A phenylalanine, following an isoleucine and a methionine along one strand, gave this site on a DUF1840 domain-containing protein its hydrophobic character. Every structure and verdict on binding below was computed, and none was checked by experiment.

The target sequence: MAIITFKSPAAGDVIMFGKVARVLLEVIGKDPDDARGIVTVAQLPDAIAALRRAASEDKARAEAPPGDADEDDDAPRGMEGPVALWQRAAPLIELMQYALAEEQPVIWE

The starting minibinder, of 74 residues: NNEDYSEELEREIRRRTKIIQKAIKLVVKLKDSGGSKIIIYILKKIIRRNLAWIKAYYPGYLNLYQLIDIFNEL

This is the structural model for those sequences.
């Protein structure tokens, strides 16, 4: 069970399970199989935008009625249901926004 | 005043979040290495207490539910 830590000098760490981190790394255009890596200051605006876009699309899909989805999980909406991708992306977006404002990179390991 | 209270709350949340994250990482390491079940139990109690505090005082904290989700899988 792997824990991935996203870090920046500008803000507190964000941790998540590796399988969640892989999804978010793919969204920002990084290799999800890299055990360590960096999002440079120059890359942060595009990474934030990509995460916001993916989170918005996931939220819209999660609010739509189930249609022709053939997923195995029955993750109904509810206050105590599974944590959605858009909810998991939120603290990482916040970290990246602080990093961008302080002109600091974000790393993961 | 309200600004002082808000700053103290934010500082306390950051402090407890660091404790939770360090404890989670250690539980994972101990489980992977066959470490002491007693130490894992104590660490889980520490995590639970700090999560409960954050949930009681600032349930809208962005990290809260992801940390709870990780804890439930430990």
């Amino acid at each position: 069970m792997a824990i991935i830590t996203f870090k920046s000098p500008a803000a507190g760490d964000v941790i998540m399970f590796g399988k969640v981190a892989r999804v978010l790394l793919e969204v920002i255009g990084k290799d999800p199989d890299d055990a360590r890596g960096i999002v440079t200051v120059a890359q942060l605006p595009d990474a934030i935008a990509a995460l916001r876009r993916a989170a918005s699309e996931d939220k819209a899909r999660a609010e739509a009625p189930p249609g022709d989805a053939d997923e195995d999980d029955d993750a109904p909406r509810g206050m105590e249901g599974p944590v959605a991708l858009w909810q998991r992306a939120a603290p990482l977006i916040e970290l990246m926004q602080y990093a961008l404002a302080e002109e600091q990179p974000v790393i993961w390991e | 005043n309200n600004e002082d209270y808000s700053e103290e709350l934010e500082r306390e949340i950051r402090r407890r979040t660091k404790i939770i994250q360090k404890a989670i990482k250690l539980v994972v390491k101990l489980k992977d290495s066959g470490g002491s079940k007693i130490i894992i139990y104590i660490l889980k109690k520490i995590i639970r207490r700090n999560l409960a505090w954050i949930k009681a005082y600032y349930p809208g904290y962005l990290n809260l539910y992801q940390l709870i989700d990780i804890f439930n899988e430990l």

In the starting model, binder helices 1 and 3 lay against that strand, with Ile70 touching target Ile15, Met16 and Phe17. Nearby, binder Asp69 formed a salt bridge with Arg88 on a target helix. Each mutant was made from the best design so far, the incumbent, and judged against it.

The first mutant was Gln21Ile/Lys25Leu/Gln66Arg. Binder Gln21 had hydrogen-bonded to the backbone of target Asp13, and Lys25 to Thr5, while Gln66 had rested on target Arg88. The mutant was expected to be a far weaker binder, and it could not be placed reliably on the target. Removing hydrogen-bonding groups and setting one arginine beside another were both plausible costs.

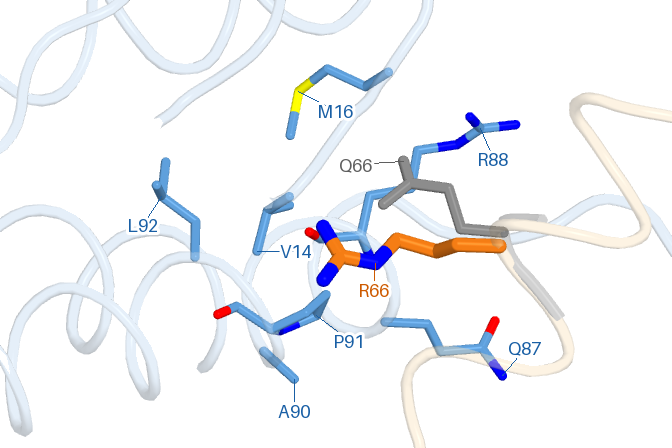
Gln66Arg laid onto the earlier pose near target Met16, Arg88 and Pro91, with the old side chain gray, the new one orange and the target residues blue. Throughout, dashed lines are the polar contacts of just the one model drawn; the discussion ignores those that don't recur across predictions.

Gln66Tyr/Ile70Tyr/Glu73Phe put aromatic rings along helix 3, where Gln66 had met target Arg88, Ile70 the hydrophobic strand, and Glu73 the ring of Phe17. The prediction was for a much weaker binder, again without a trustworthy pose. That much rigid bulk may have kept the helix from settling against the strand.

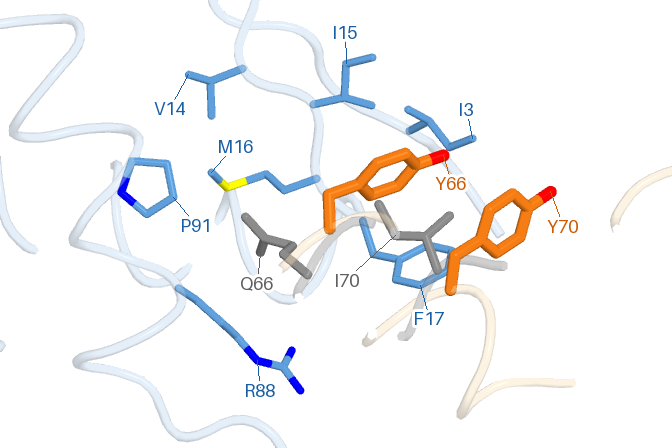
Gln66Tyr and Ile70Tyr, with target Ile15, Met16, Phe17 and Arg88.

In Ala52Lys/Ile70Met/Asn72Gln, only Ile70, on the strand, had been in steady contact with the target. This mutant was expected to be a far stronger binder and became the incumbent. Met70 kept target Ile15, Met16 and Phe17 and also reached Ile3. In a target loop, the Gly81 backbone gained a hydrogen bond from Gln72, and Met79 was grazed by Lys52. Binder Lys25 moved from target Thr5 to Ile3, Val28 picked up Phe17, and Asn63 picked up Pro91. Longer, flexible side chains probably bridged gaps to the target, although no substitution could be credited alone.

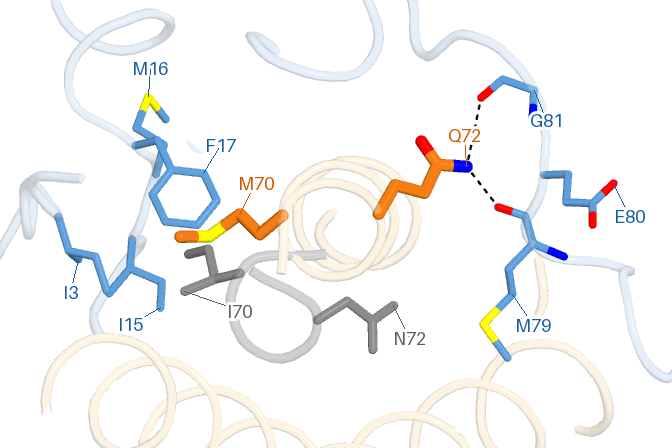
Ile70Met and Asn72Gln, with target Ile3, Ile15, Phe17, Met79 and Gly81.

Next came Ile24Tyr/Ile68Leu/Gln72Ser. In the incumbent, Ile24 lay on target Ile15, Ile68 lay on Met79, and Gln72 held the Gly81 backbone. A far weaker binder was predicted, and no dependable arrangement of the complex emerged. Serine was perhaps too short for the hydrogen bond, or tyrosine too large for the space by the strand.

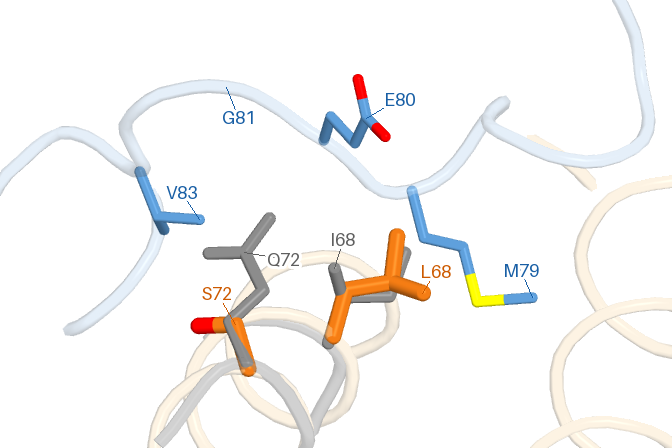
Gln72Ser and Ile68Leu laid onto the earlier pose, near target Met79, Gly81 and Val83.

Ile68Thr changed only the binder isoleucine that leaned on target Met79. It was expected to give a weaker binder. Thr68 made no lasting contact, and the binder also lost the packing of Val28 on target Phe17 and of Gln66 on Pro91. Threonine preserved the branching of isoleucine but was shorter and more polar, which presumably made it a poor partner for methionine.

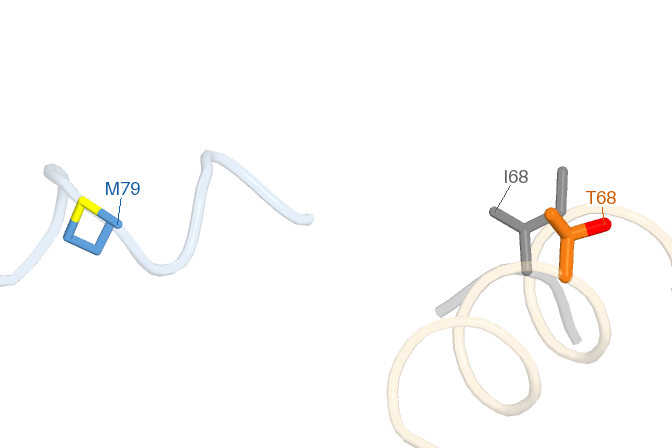
Ile68Thr beside target Met79.

Ile68Met offered target Met79 a longer, unbranched hydrophobic neighbor in place of the same isoleucine. This too came out as a weaker binder in the prediction. Met68 did not hold on to Met79, and binder Gln66 lost a hydrogen bond to the target Ile15 backbone. Hydrophobicity alone was apparently insufficient, and the shape of isoleucine seemed to matter.

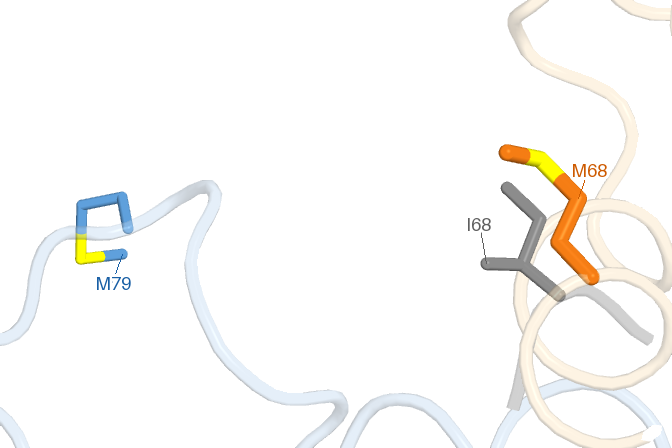
Ile68Met beside target Met79.

With Ile68Lys, a charged side chain took over the position against target Met79. Once more the expectation was a weaker binder. Lys68 found no steady partner, and binder Tyr65 came off target Gln87. All three single substitutions at position 68 also cost Val28 its contact with target Phe17 and restored the Lys25 bond to Thr5, suggesting that the grip on the loop influenced how helix 1 sat.

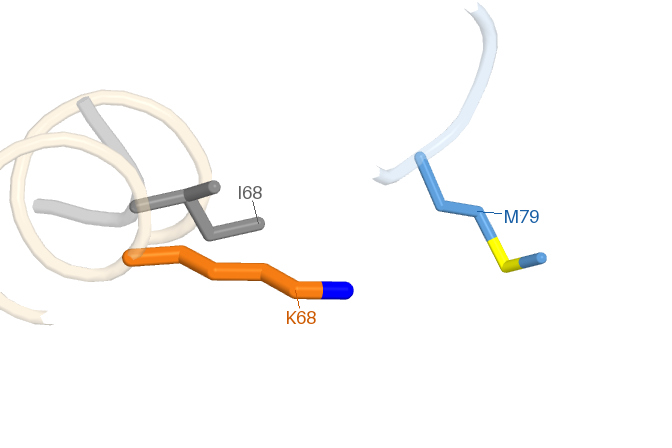
Ile68Lys beside target Met79.

Arg48Val, in helix 2, replaced an arginine that had only brushed target Met79. The mutant was predicted to be a weaker binder. Val48 had no consistent contact, and binder Val28, Asn63 and Tyr65 parted from target Phe17, Pro91 and Gln87, respectively. So faint an original contact did not explain the result, though the positive charge may have suited the acidic stretch of the target preceding Met79.

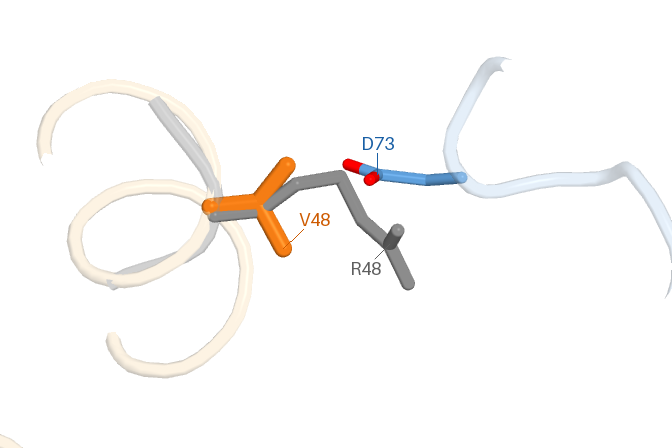
Arg48Val near target Asp73, with the old binder laid onto the new pose.

Gln21Ser/Lys55Gln/Ile68Gln altered all three helices. Gln21 had bonded to the target Asp13 backbone and touched Ile15, while Lys55 had skimmed target Met79 and Ile68 had pressed against it. The outcome was a design expected to be a much weaker binder. Ser21 kept only Ile15, and neither new glutamine engaged the target. The earlier single mutants made the loss of Ile68 a likely contributor, with the other substitutions possibly adding to it.

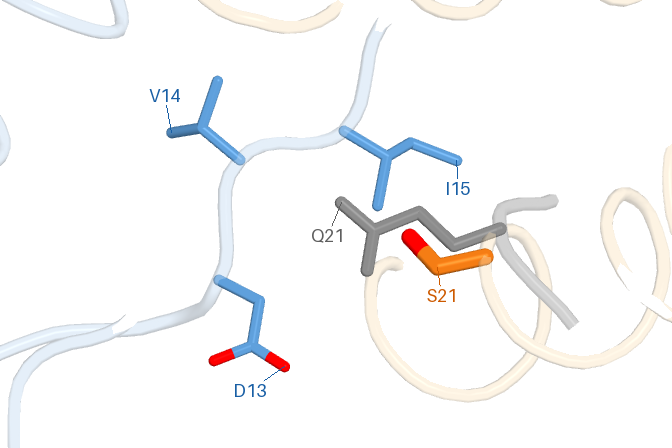
Gln21Ser, with target Asp13, Val14 and Ile15.

Leu62Pro fell in the binder loop leading into helix 3, where leucine had touched target Glu94. A stronger binder was predicted, and this mutant became the incumbent. Pro62 sat against both Ala90 and Glu94 on the target helix, although binder Gln21 lost its bond to Asp13 and Gln66 its contact with Arg88. A compact residue probably fitted closer to that helix, where the small alanine left room.

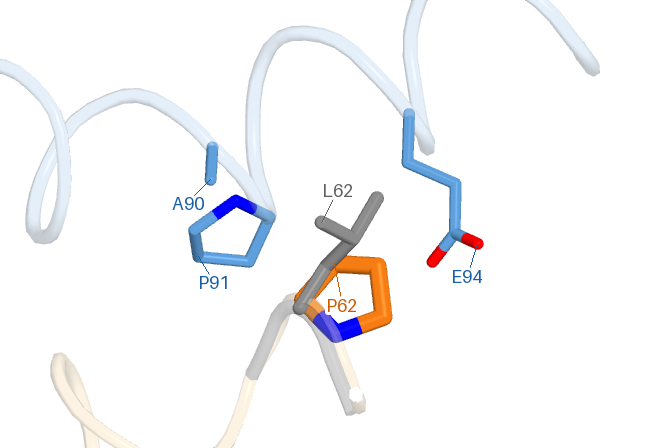
Leu62Pro, with target Ala90, Pro91 and Glu94.

Ile13Val/Leu26Arg/Lys55His changed two helix 1 residues with no regular target contact, along with Lys55, which now bonded to the backbone of target Pro76 and lay along Arg77. The mutant was expected to bind about as well as the incumbent, which stayed. His55 touched target Met79 instead, binder Phe71 lost that methionine, and Gln21 regained its bond to Asp13. The exchanges may simply have cancelled.

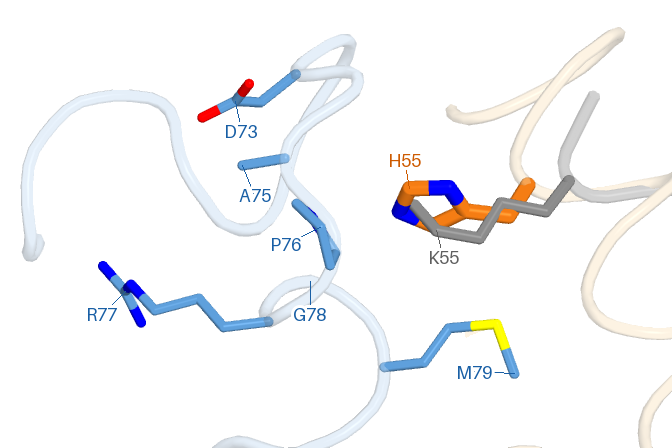
Lys55His, with target Pro76, Arg77 and Met79.

In Lys25Met/Pro62Arg/Phe71Asp, the lysine had touched target Ile3, the proline Ala90 and Glu94, and the phenylalanine Met79. The calculation pointed to a far weaker binder. Met25 added target Ile15 and Arg62 formed a salt bridge with Glu94, but the Ala90 contact disappeared. Asp71 made no stable contact, and binder Leu51 also left Met79. An exposed ion pair, competing with water, was probably poor compensation for the hydrophobic packing lost.

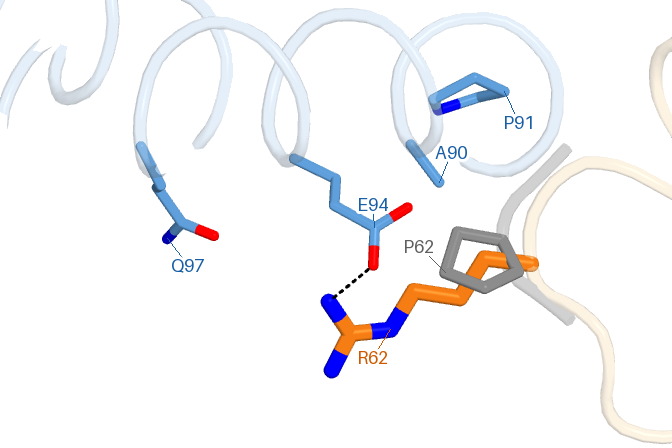
Pro62Arg, with target Ala90, Pro91, Glu94 and Gln97.

Gln21Ile/Tyr65Ile/Gln72Trp followed. Gln21 had rested on target Ile15 and Tyr65 on Pro76 and Gln87, while Gln72 had bonded to the backbone of Met79 and Gly81. This was expected to be a much weaker binder. The pose shifted, leaving Ile21 on target Ile15, Ile65 on Val83 and Trp72 without a steady partner. Losing the amide that held the loop backbone was a reasonable suspect, but its effect could not be separated from the others.

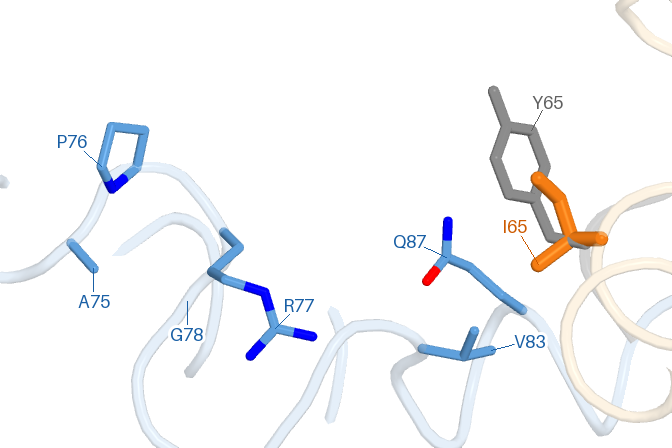
Tyr65Ile, with target Pro76, Val83 and Gln87.

Val28Ile/Leu51Tyr/Gln72Tyr enlarged the valine that met target Met1, Ile3 and Phe17, the leucine on Met79, and the glutamine bonded to the loop backbone. The prediction was a far weaker binder, with no pose certain enough to interpret. Crowding was possible, and, as with serine and tryptophan at position 72, the glutamine's hydrogen bonds may have been missed.

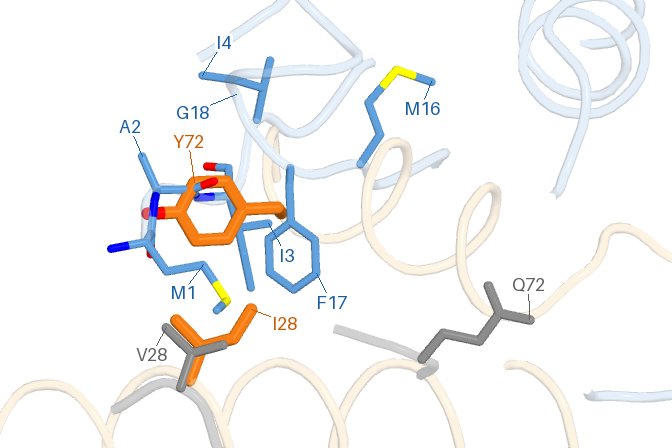
Val28Ile and Gln72Tyr laid onto the earlier pose, with target Met1, Ile3 and Phe17.

Asp69Ser removed the binder carboxylate that paired with target Arg88, from a residue that also touched Val83. Predicted binding was essentially unchanged, and the incumbent was retained. Ser69 kept Val83, while binder Gln66 returned to target Arg88 and Gln21 to the Asp13 backbone. The salt bridge seemed to contribute little, or no more than those regained contacts could replace.

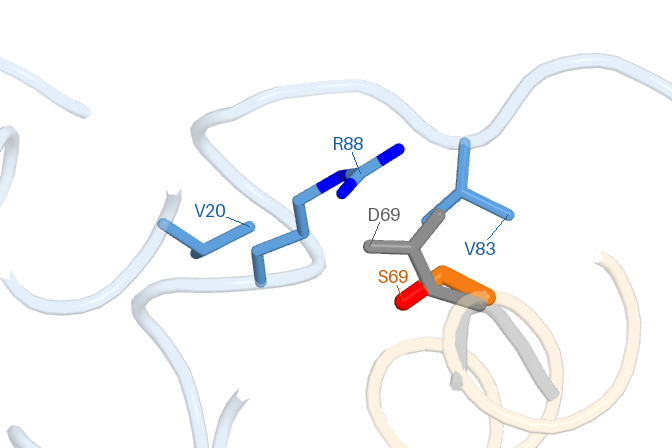
Asp69Ser, with target Val20, Val83 and Arg88.

Asp4Tyr/Pro62Ala/Phe71Tyr involved an aspartate outside the interface, the proline on target Ala90 and Glu94, and the phenylalanine on Met79. The mutant was expected to be neither a stronger nor a weaker binder and was not carried forward. Ala62 and Tyr71 kept their predecessors' contacts, though binder Met70 lost target Ile3. This suggested that small size mattered more at position 62 than the rigidity of proline, and that either aromatic ring could serve at 71.

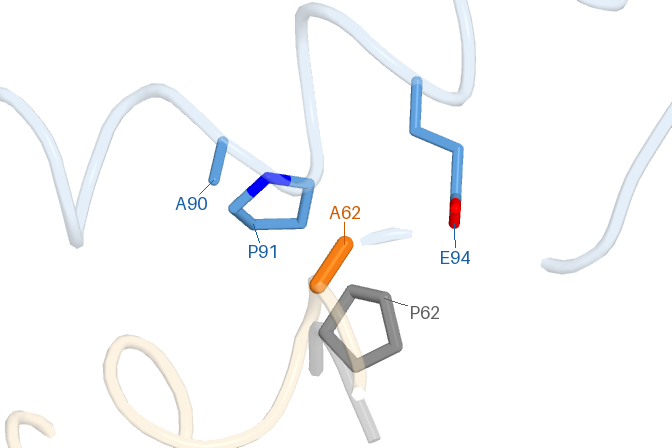
Pro62Ala, with target Ala90, Pro91 and Glu94.

The best design overall carried Ala52Lys/Leu62Pro/Ile70Met/Asn72Gln. It had a confidently modelled interface and was expected to be a far stronger binder than the starting design.

Its sequence: NNEDYSEELEREIRRRTKIIQKAIKLVVKLKDSGGSKIIIYILKKIIRRNLKWIKAYYPGYPNLYQLIDMFQEL

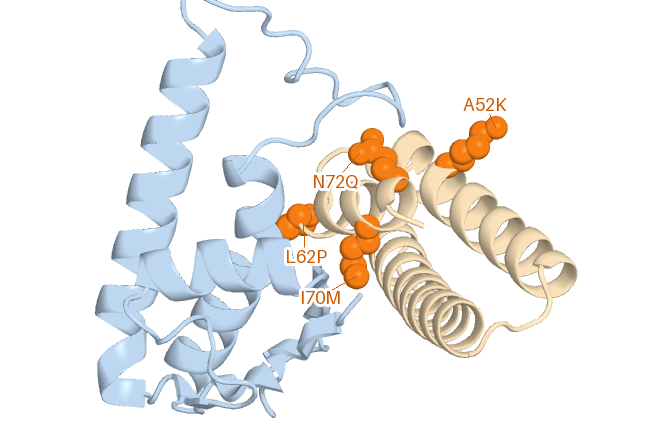
The whole final complex, with the target pale blue, the binder pale orange and the side chains that differed from the start as orange spheres.

The predictions favored a binder that held the target's strands, loop and helix together. On the strands, that meant flexible, hydrophobic Met70 across target Ile3, Ile15, Met16 and Phe17, supported by binder Ile24 and Val28 and by a backbone hydrogen bond from Gln66. At the loop, it meant surrounding target Met79 with Leu51, Lys52, Ile68 and an aromatic ring at 71, while Gln72 bonded to the backbone. Against target Ala90 and Glu94, it meant a compact residue at 62. Single substitutions supported Ile68, Pro62 and Arg48, whereas the case for Met70 and Gln72 rested on combined changes.

The models disfavored polar or unbranched replacements at binder position 68 and valine in place of Arg48, as well as combinations that removed Gln72, put a charge at 71 or crowded the strand with aromatic rings. Salt bridges appeared to count for less than close fit, since the one to target Arg88 was dispensable and a new one to Glu94 did not rescue a mutant that had lost packing.